Binder substitutions against the valB carrier domain

The binder covers a mostly helical surface on the carrier domain of the nonribosomal peptide synthetase valB from Aspergillus terreus. The surface includes a helix with a serine at its start and basic residues toward its end, plus a second helical stretch bearing a phenylalanine. The 90-residue minibinder meets it with its second and third helices. All structures and outcomes here are computed predictions, untested by experiment.

Target sequence: KEVTDDQAFMQQAWADVLGISSDEIGCGDNFFDIGGNSIRAIHLIARLRKSGHKLSVEEVFRARTLAYMVSKTSVSN

Starting binder: MSKRERRVLRLNQLLVAALEELQKWVNKNSKSGFEKGFVKALVRDGRGLKRQGDPNVEDYAPIMIDFLRSFDSPKVKALADQMAEVMAAQ

Co-folded model of the target and the binder:
Amino acid sequence: KEVTDDQAFMQQAWADVLGISSDEIGCGDNFFDIGGNSIRAIHLIARLRKSGHKLSVEEVFRARTLAYMVSKTSVSN
Amino acid sequence: MSKRERRVLRLNQLLVAALEELQKWVNKNSKSGFEKGFVKALVRDGRGLKRQGDPNVEDYAPIMIDFLRSFDSPKVKALADQMAEVMAAQ
Repeated sequence: KEVTDDQAFMQQAWADVLGISSDEIGCGDNFFDIGGNSIRAIHLIARLRKSGHKLSVEEVFRARTLAYMVSKTSVSN
Repeated sequence: MSKRERRVLRLNQLLVAALEELQKWVNKNSKSGFEKGFVKALVRDGRGLKRQGDPNVEDYAPIMIDFLRSFDSPKVKALADQMAEVMAAQ
């Protein structure tokens, strides 16, 4: 239930892209299992860039889970 | 059909055409299994859009255009340029 600022940001980005509520997204969820796909991954990258996070296509594909994606964005800044 | 709806439809049509052309190019020219697999997924997911297409395409079109332009294919670049023209038109 407790979330970091970085996790809360990523949850909202996923929610916006997937069209679901951020409280439906857990840190162990796989983006591609809960409605994500390759196009939605590109959309996620676009939203992350608006917030100053630079995540490559390969990084999103390899990370897959909320927790791993958060770990990738936390280091880049 | 509104002006915005026509832009979205045109962008989605160009996107699918560009991804299909890119798939041909990477299958012939790419040495990267990741790249081939990812482009295959893009084609599959782009074709999976409804008749009206993805209503959010304008949000990510700039990144998609940059991605398409990074490949050394005149046909793919031309389709990306057409997408950019649609984005610039108001």

Each variant is made from the running best, initially the starting binder, and compared with it. Substitutions always refer to the binder.

The substitution p.Asp45Ser replaces a helix 2 aspartate that rests against target Asn37 and hydrogen bonds to both the backbone and side chain of target Ser38. Carrying it, the binder forms a predicted interaction weaker than that of the running best. The model finds no reliable placement for it, perhaps because serine lacks the reach and charge to hold Ser38.

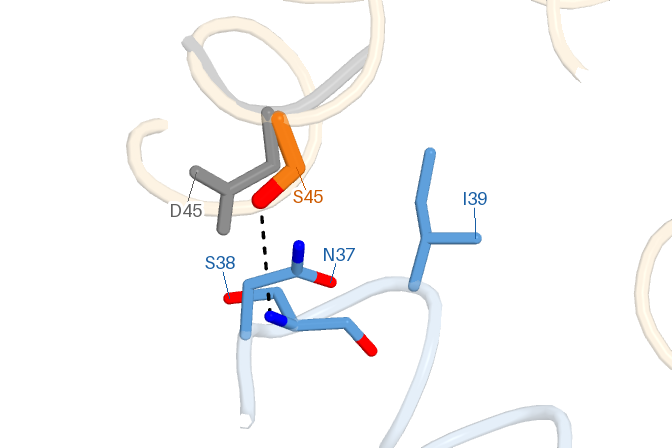
Binder p.Asp45Ser beside target Asn37, Ser38 and Ile39, with the old side chain gray, the new one orange and target residues blue. In every panel, a dashed line is a polar contact in that particular model; the discussion ignores those that don't recur across predictions.

With p.Ala41Leu, the change falls on a helix 2 alanine whose backbone hydrogen bonds to target Ser38. The modeled association is about on par with the running best. Leucine keeps that bond and also reaches target Phe61, but the added contact brings no evident benefit, so Ala41 stays.

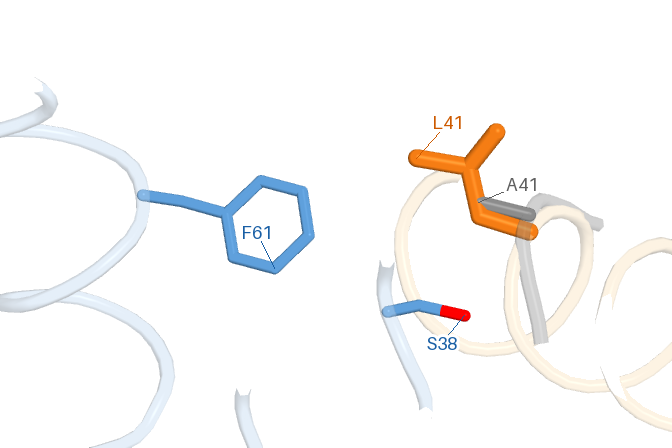
Binder p.Ala41Leu with target Ser38 and Phe61.

Binder Leu42 lies against target Ser38 and hydrogen bonds to it through its own backbone. What is modeled here is p.Leu42Asn, and it appears to impair binding. No dependable complex emerges, which suggests that a polar amide is a poor replacement for a hydrophobic side chain here.

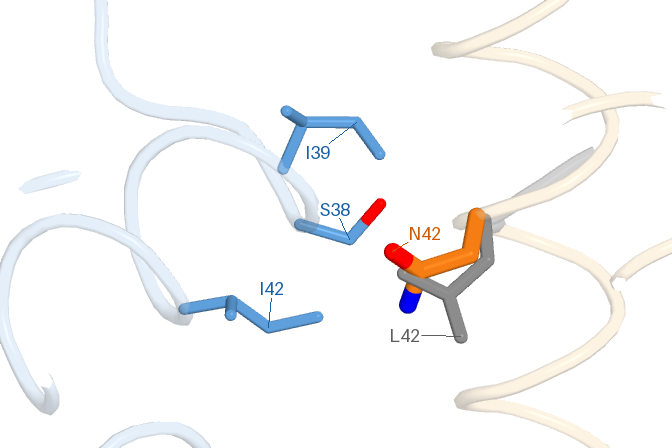
Binder p.Leu42Asn with target Ser38, Ile39 and Ile42.

The next variant pairs p.Leu49Ala with p.Asp59Glu. Leu49, in helix 2, has no consistent target contact, while Asp59, in helix 3, only grazes target His43 and Ala46. If both substitutions are made, the binder is expected to bind better. Glu59 rests on and hydrogen bonds to target His43 and forms salt bridges with target Arg47 and Lys50, and binder Asp45 gains contact with target Ile39. Glutamate's extra methylene plausibly brings the charge within reach of the basic pair, though the two substitutions are not tested separately. Both are carried forward.

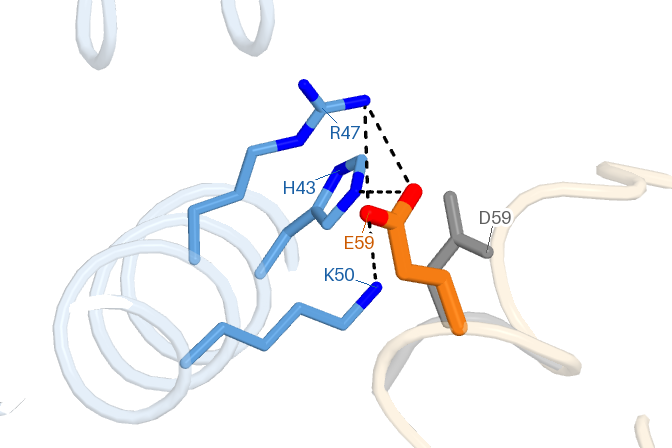
Binder p.Asp59Glu with target His43, Arg47 and Lys50.

Binder Asp45 now touches target Asn37 and Ile39 while holding Ser38. For p.Asp45Tyr, predicted binding deteriorates sharply relative to the running best. The binder has no well-defined position, and a likely reason is that a bulky neutral ring cannot reproduce the carboxylate's hydrogen bonds.

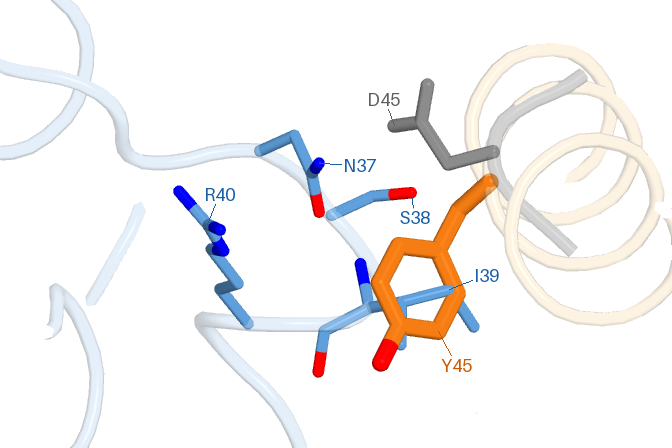
Binder p.Asp45Tyr, overlaid on the earlier design's pose, with target Asn37, Ser38, Ile39 and Arg40.

Another variant combines p.Gly46Ala, at a helix 2 glycine that just brushes target Ile39, with p.Asn56Gly, at a helix 3 asparagine lying against target His43. The prediction flags this pair as probably looser than the running best. Ala46 now sits against Ile39, but Gly56 nearly loses His43. That loss, glycine's low helix propensity or crowding by the new methyl group could each be responsible.

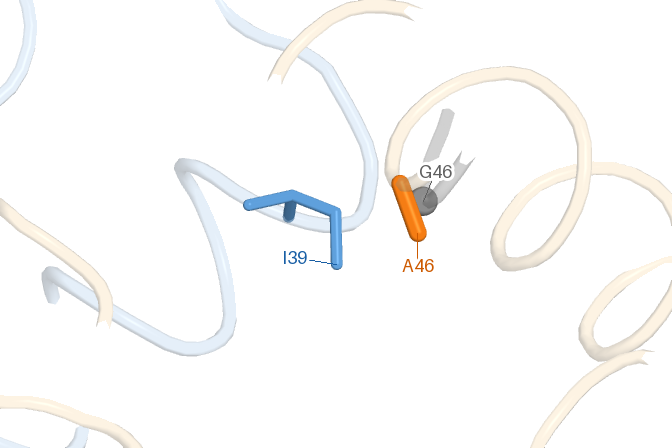
Binder p.Gly46Ala with target Ile39.

The substitution p.Asp45Thr again removes the aspartate that bonds to target Ser38 between Asn37 and Ile39. Carrying it, the binder forms a computed interaction far weaker than that of the running best. Its placement becomes uncertain. Threonine, like serine, offers a short neutral hydroxyl, which apparently cannot do the carboxylate's job.

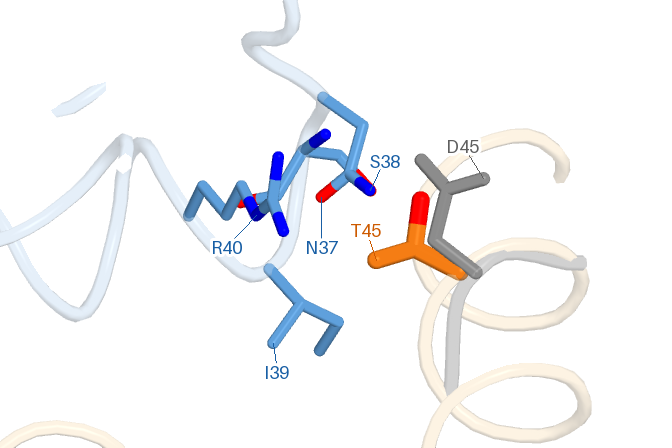
Binder p.Asp45Thr, overlaid on the earlier design's pose, with target Asn37, Ser38, Ile39 and Arg40.

In p.Asp45Asn, the same partner of target Ser38 becomes an amide of nearly identical size. The modeled association is strongly disfavored relative to the running best. Again there is no trustworthy arrangement, so shape alone seems insufficient. Ser38 begins a target helix, where exposed backbone NH groups generally welcome a negative charge, and that would account for all four replacements of Asp45.

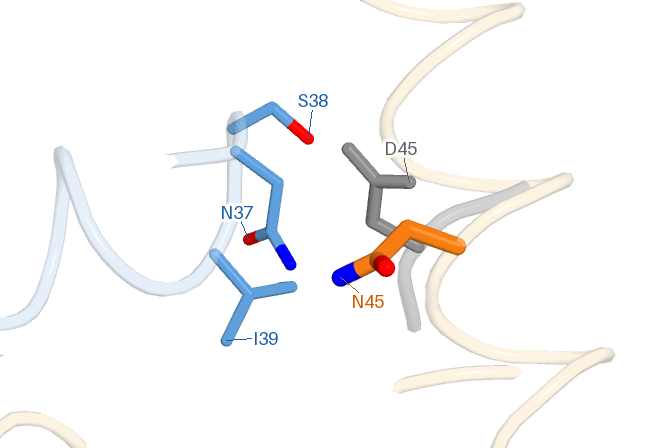
Binder p.Asp45Asn, overlaid on the earlier design's pose, with target Asn37, Ser38 and Ile39.

Binder Tyr60, in helix 3, lies across target Ile39, Ile42 and His43. What is modeled here is p.Tyr60Ile, and it appears to impair binding severely. Isoleucine keeps Ile39 and His43 but loses Ile42. Binder Asn56 also parts from His43 and binder Glu59 from target Lys50, while binder Phe34 picks up target Val57. The shorter, branched side chain may let the interface shift.

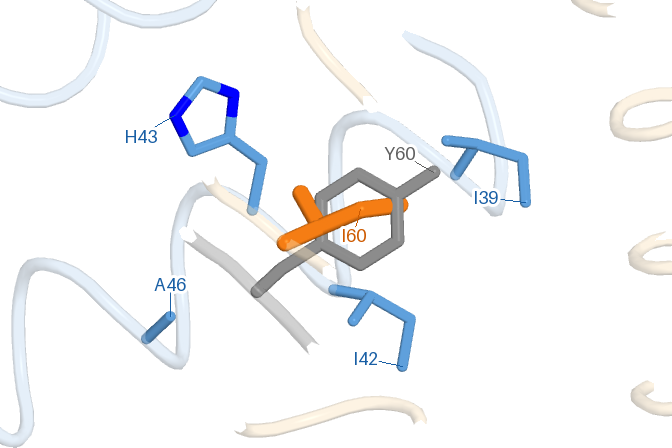
Binder p.Tyr60Ile with target Ile39, Ile42, His43 and Ala46.

The pair p.Phe34Tyr and p.Tyr60Val changes a helix 2 phenylalanine touching target Glu58 and Phe61, along with the tyrosine spanning target Ile39, Ile42 and His43. If both are made, the binder is predicted to bind far worse. Tyr34 loses Phe61, and Val60 loses Ile39. The isoleucine result makes position 60 the likelier cause, but a contribution from Tyr34 cannot be excluded.

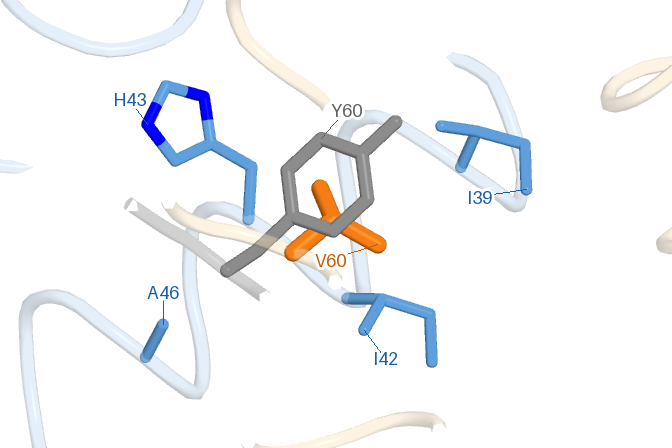
Binder p.Tyr60Val with target Ile39, Ile42, His43 and Ala46.

Binder Glu59 engages target His43, Arg47 and Lys50. For p.Glu59Gln, computed binding deteriorates relative to the running best. Glutamine preserves the contact and hydrogen bond with His43 but forms neither salt bridge. Since its length is essentially the same, the negative charge probably matters in its own right.

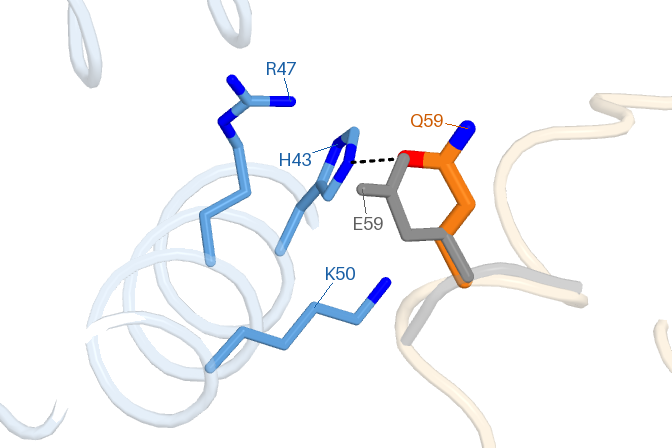
Binder p.Glu59Gln with target His43, Arg47 and Lys50.

The substitution p.Phe34Ala removes the ring that lies against target Glu58 and Phe61. The prediction flags it as probably indistinguishable from the running best. Alanine has no lasting contact with the target, so the ring's contacts seem to contribute little. The running best keeps Phe34.

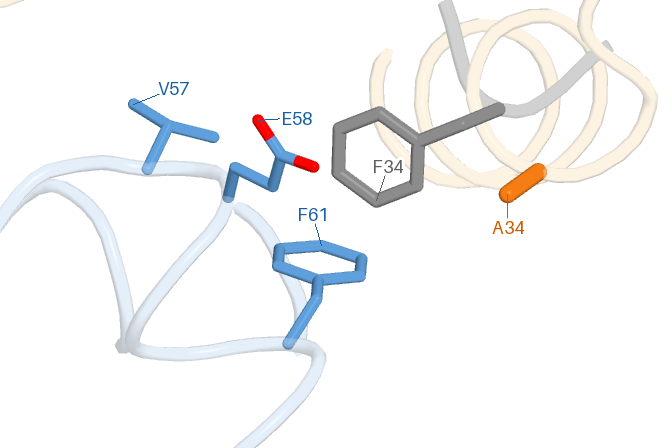
Binder p.Phe34Ala with target Val57, Glu58 and Phe61.

With p.Leu42Tyr, a large aromatic replaces the leucine that sits against target Ser38. Carrying it, the binder forms a predicted interaction much weaker than that of the running best. The model cannot settle on a complex. Together with the asparagine result, this suggests a space suited to a nonpolar side chain of moderate size.

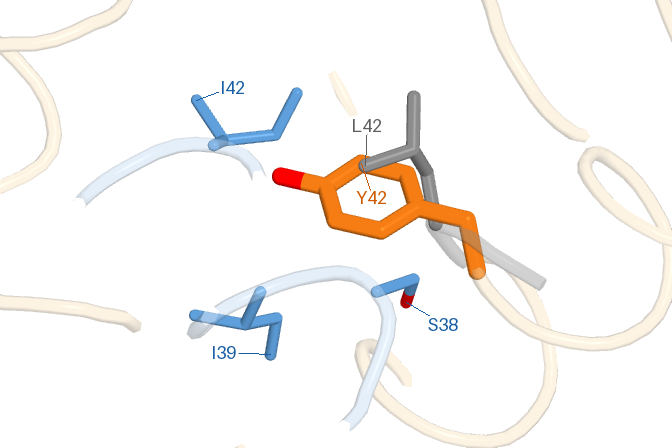
Binder p.Leu42Tyr, overlaid on the earlier design's pose, with target Ser38, Ile39 and Ile42.

Binder Ser70, in helix 3, makes no regular contact with the target. For the binder carrying p.Ser70Lys, the modeled association is favored over the running best. Lysine makes no regular contact either, so the contacts do not explain the gain, although its higher helix propensity might help. Lys70 is carried forward.

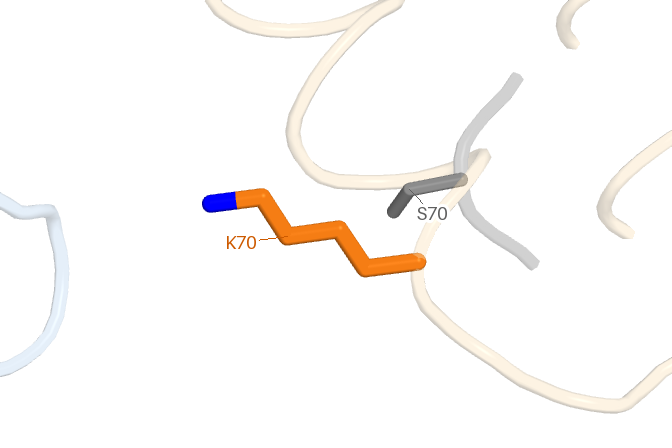
Binder p.Ser70Lys, with no target residue near enough to be drawn.

Binder Glu35, in helix 2, sits near the similarly charged target Glu58. What is modeled here is p.Glu35Leu, and it appears to impair binding. Leucine finds no stable partner on the target. Binder Glu59 gains packing against target Arg47, but binder Phe34, Leu42 and Phe67 lose contacts that the running best makes with target Arg62, Ile42 and Val57, respectively. Those losses may outweigh any relief of charge repulsion.

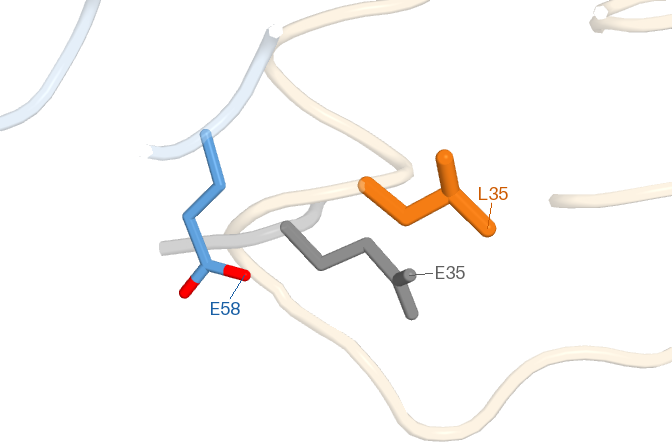
Binder p.Glu35Leu with target Glu58.

The substitution p.Tyr60Phe takes only the hydroxyl from the ring covering target Ile39, Ile42 and His43. If it is made, the binder is expected to bind far worse. Phenylalanine touches the same residues, and the only contact lost is between binder Asp45 and target Ile39. The hydroxyl seems important, though no hydrogen bond to the target is seen for it and the contacts hardly explain so large a drop.

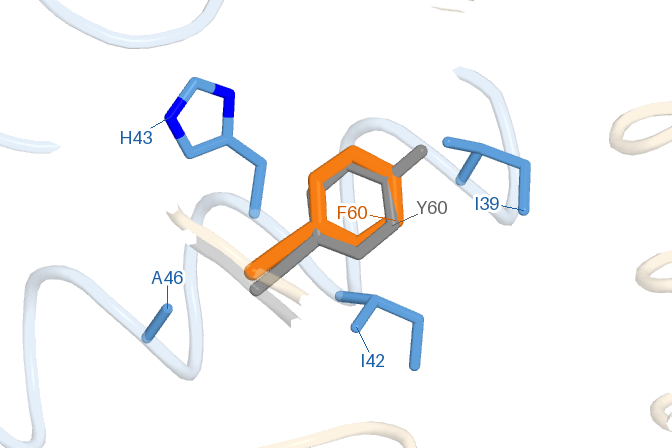
Binder p.Tyr60Phe with target Ile39, Ile42, His43 and Ala46.

Binder Ile63, in helix 3, nestles among target Ile42, Ile45, Ala46 and Arg49. For p.Ile63Val, predicted binding improves relative to the running best. Valine keeps all these neighbors with one carbon fewer. It may fit more comfortably, but the contacts alone give no reason. Val63 is carried forward.

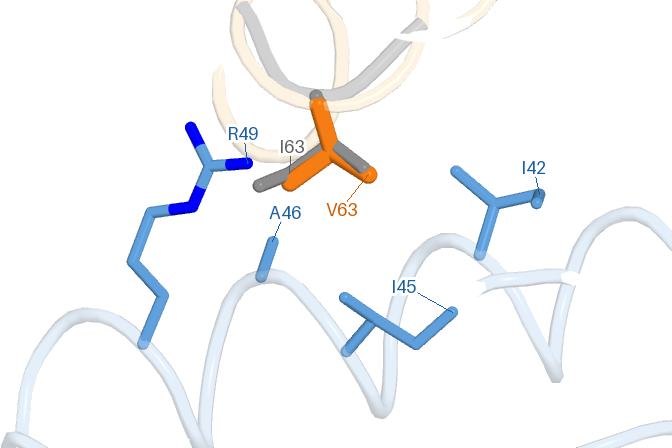
Binder p.Ile63Val with target Ile42, Ile45, Ala46 and Arg49.

The substitution p.Phe38Met changes a helix 2 ring that, in the running best, leans on target Phe61. The prediction flags it as probably tighter than the running best. Methionine keeps that contact, and binder Leu42 now reaches Phe61 too, perhaps because the flexible chain allows closer packing. Met38 is carried forward.

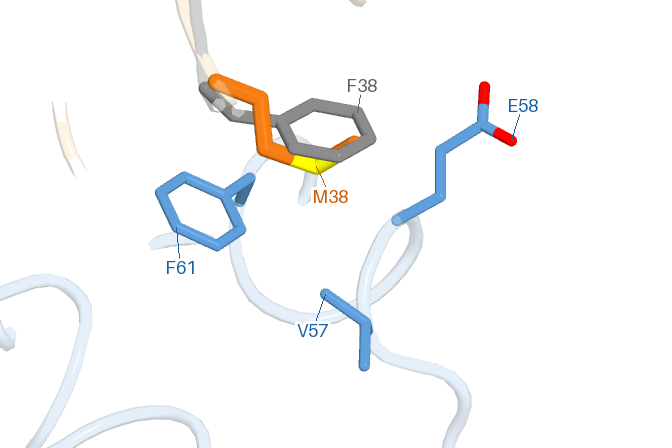
Binder p.Phe38Met with target Val57, Glu58 and Phe61.

The best design overall carries p.Phe38Met, p.Leu49Ala, p.Asp59Glu, p.Ile63Val and p.Ser70Lys. It is predicted to bind far better than the starting binder, and its interface is modeled with confidence.

Final binder: MSKRERRVLRLNQLLVAALEELQKWVNKNSKSGFEKGMVKALVRDGRGAKRQGDPNVEEYAPVMIDFLRKFDSPKVKALADQMAEVMAAQ

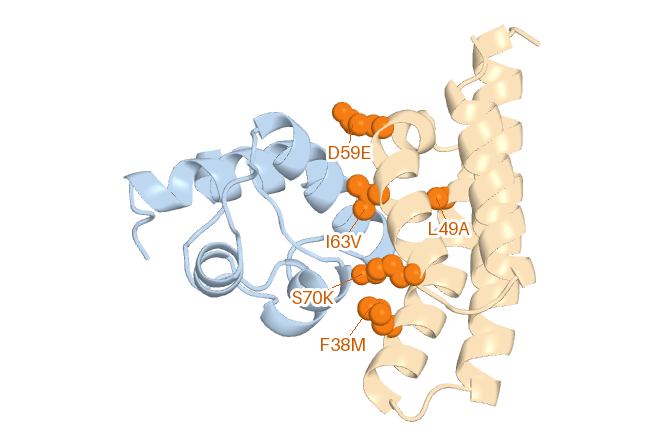
The whole final complex, with the target pale blue, the binder pale orange and side chains that differ from the start as orange spheres.

Against this target, the predictions favor an interface carried by binder Asp45, Leu42 and Tyr60. These supply a carboxylate for target Ser38 at the start of its helix, a medium-sized hydrophobic side chain beside it, and a complete tyrosine across target Ile39, Ile42 and His43. They also favor glutamate at binder position 59, facing target Arg47 and Lys50, with valine over isoleucine at binder position 63 and methionine over phenylalanine at 38. Binder Lys70 is favored without an evident contact, while alanine at 34 or leucine at 41 makes little difference.

The changes to avoid in the binder, on these predictions, are neutralizing Asp45 or Glu59, putting a polar or bulky residue at 42, and trimming Tyr60, even by its hydroxyl. Leucine at 35 and the combination of Ala46 with Gly56 are also disfavored.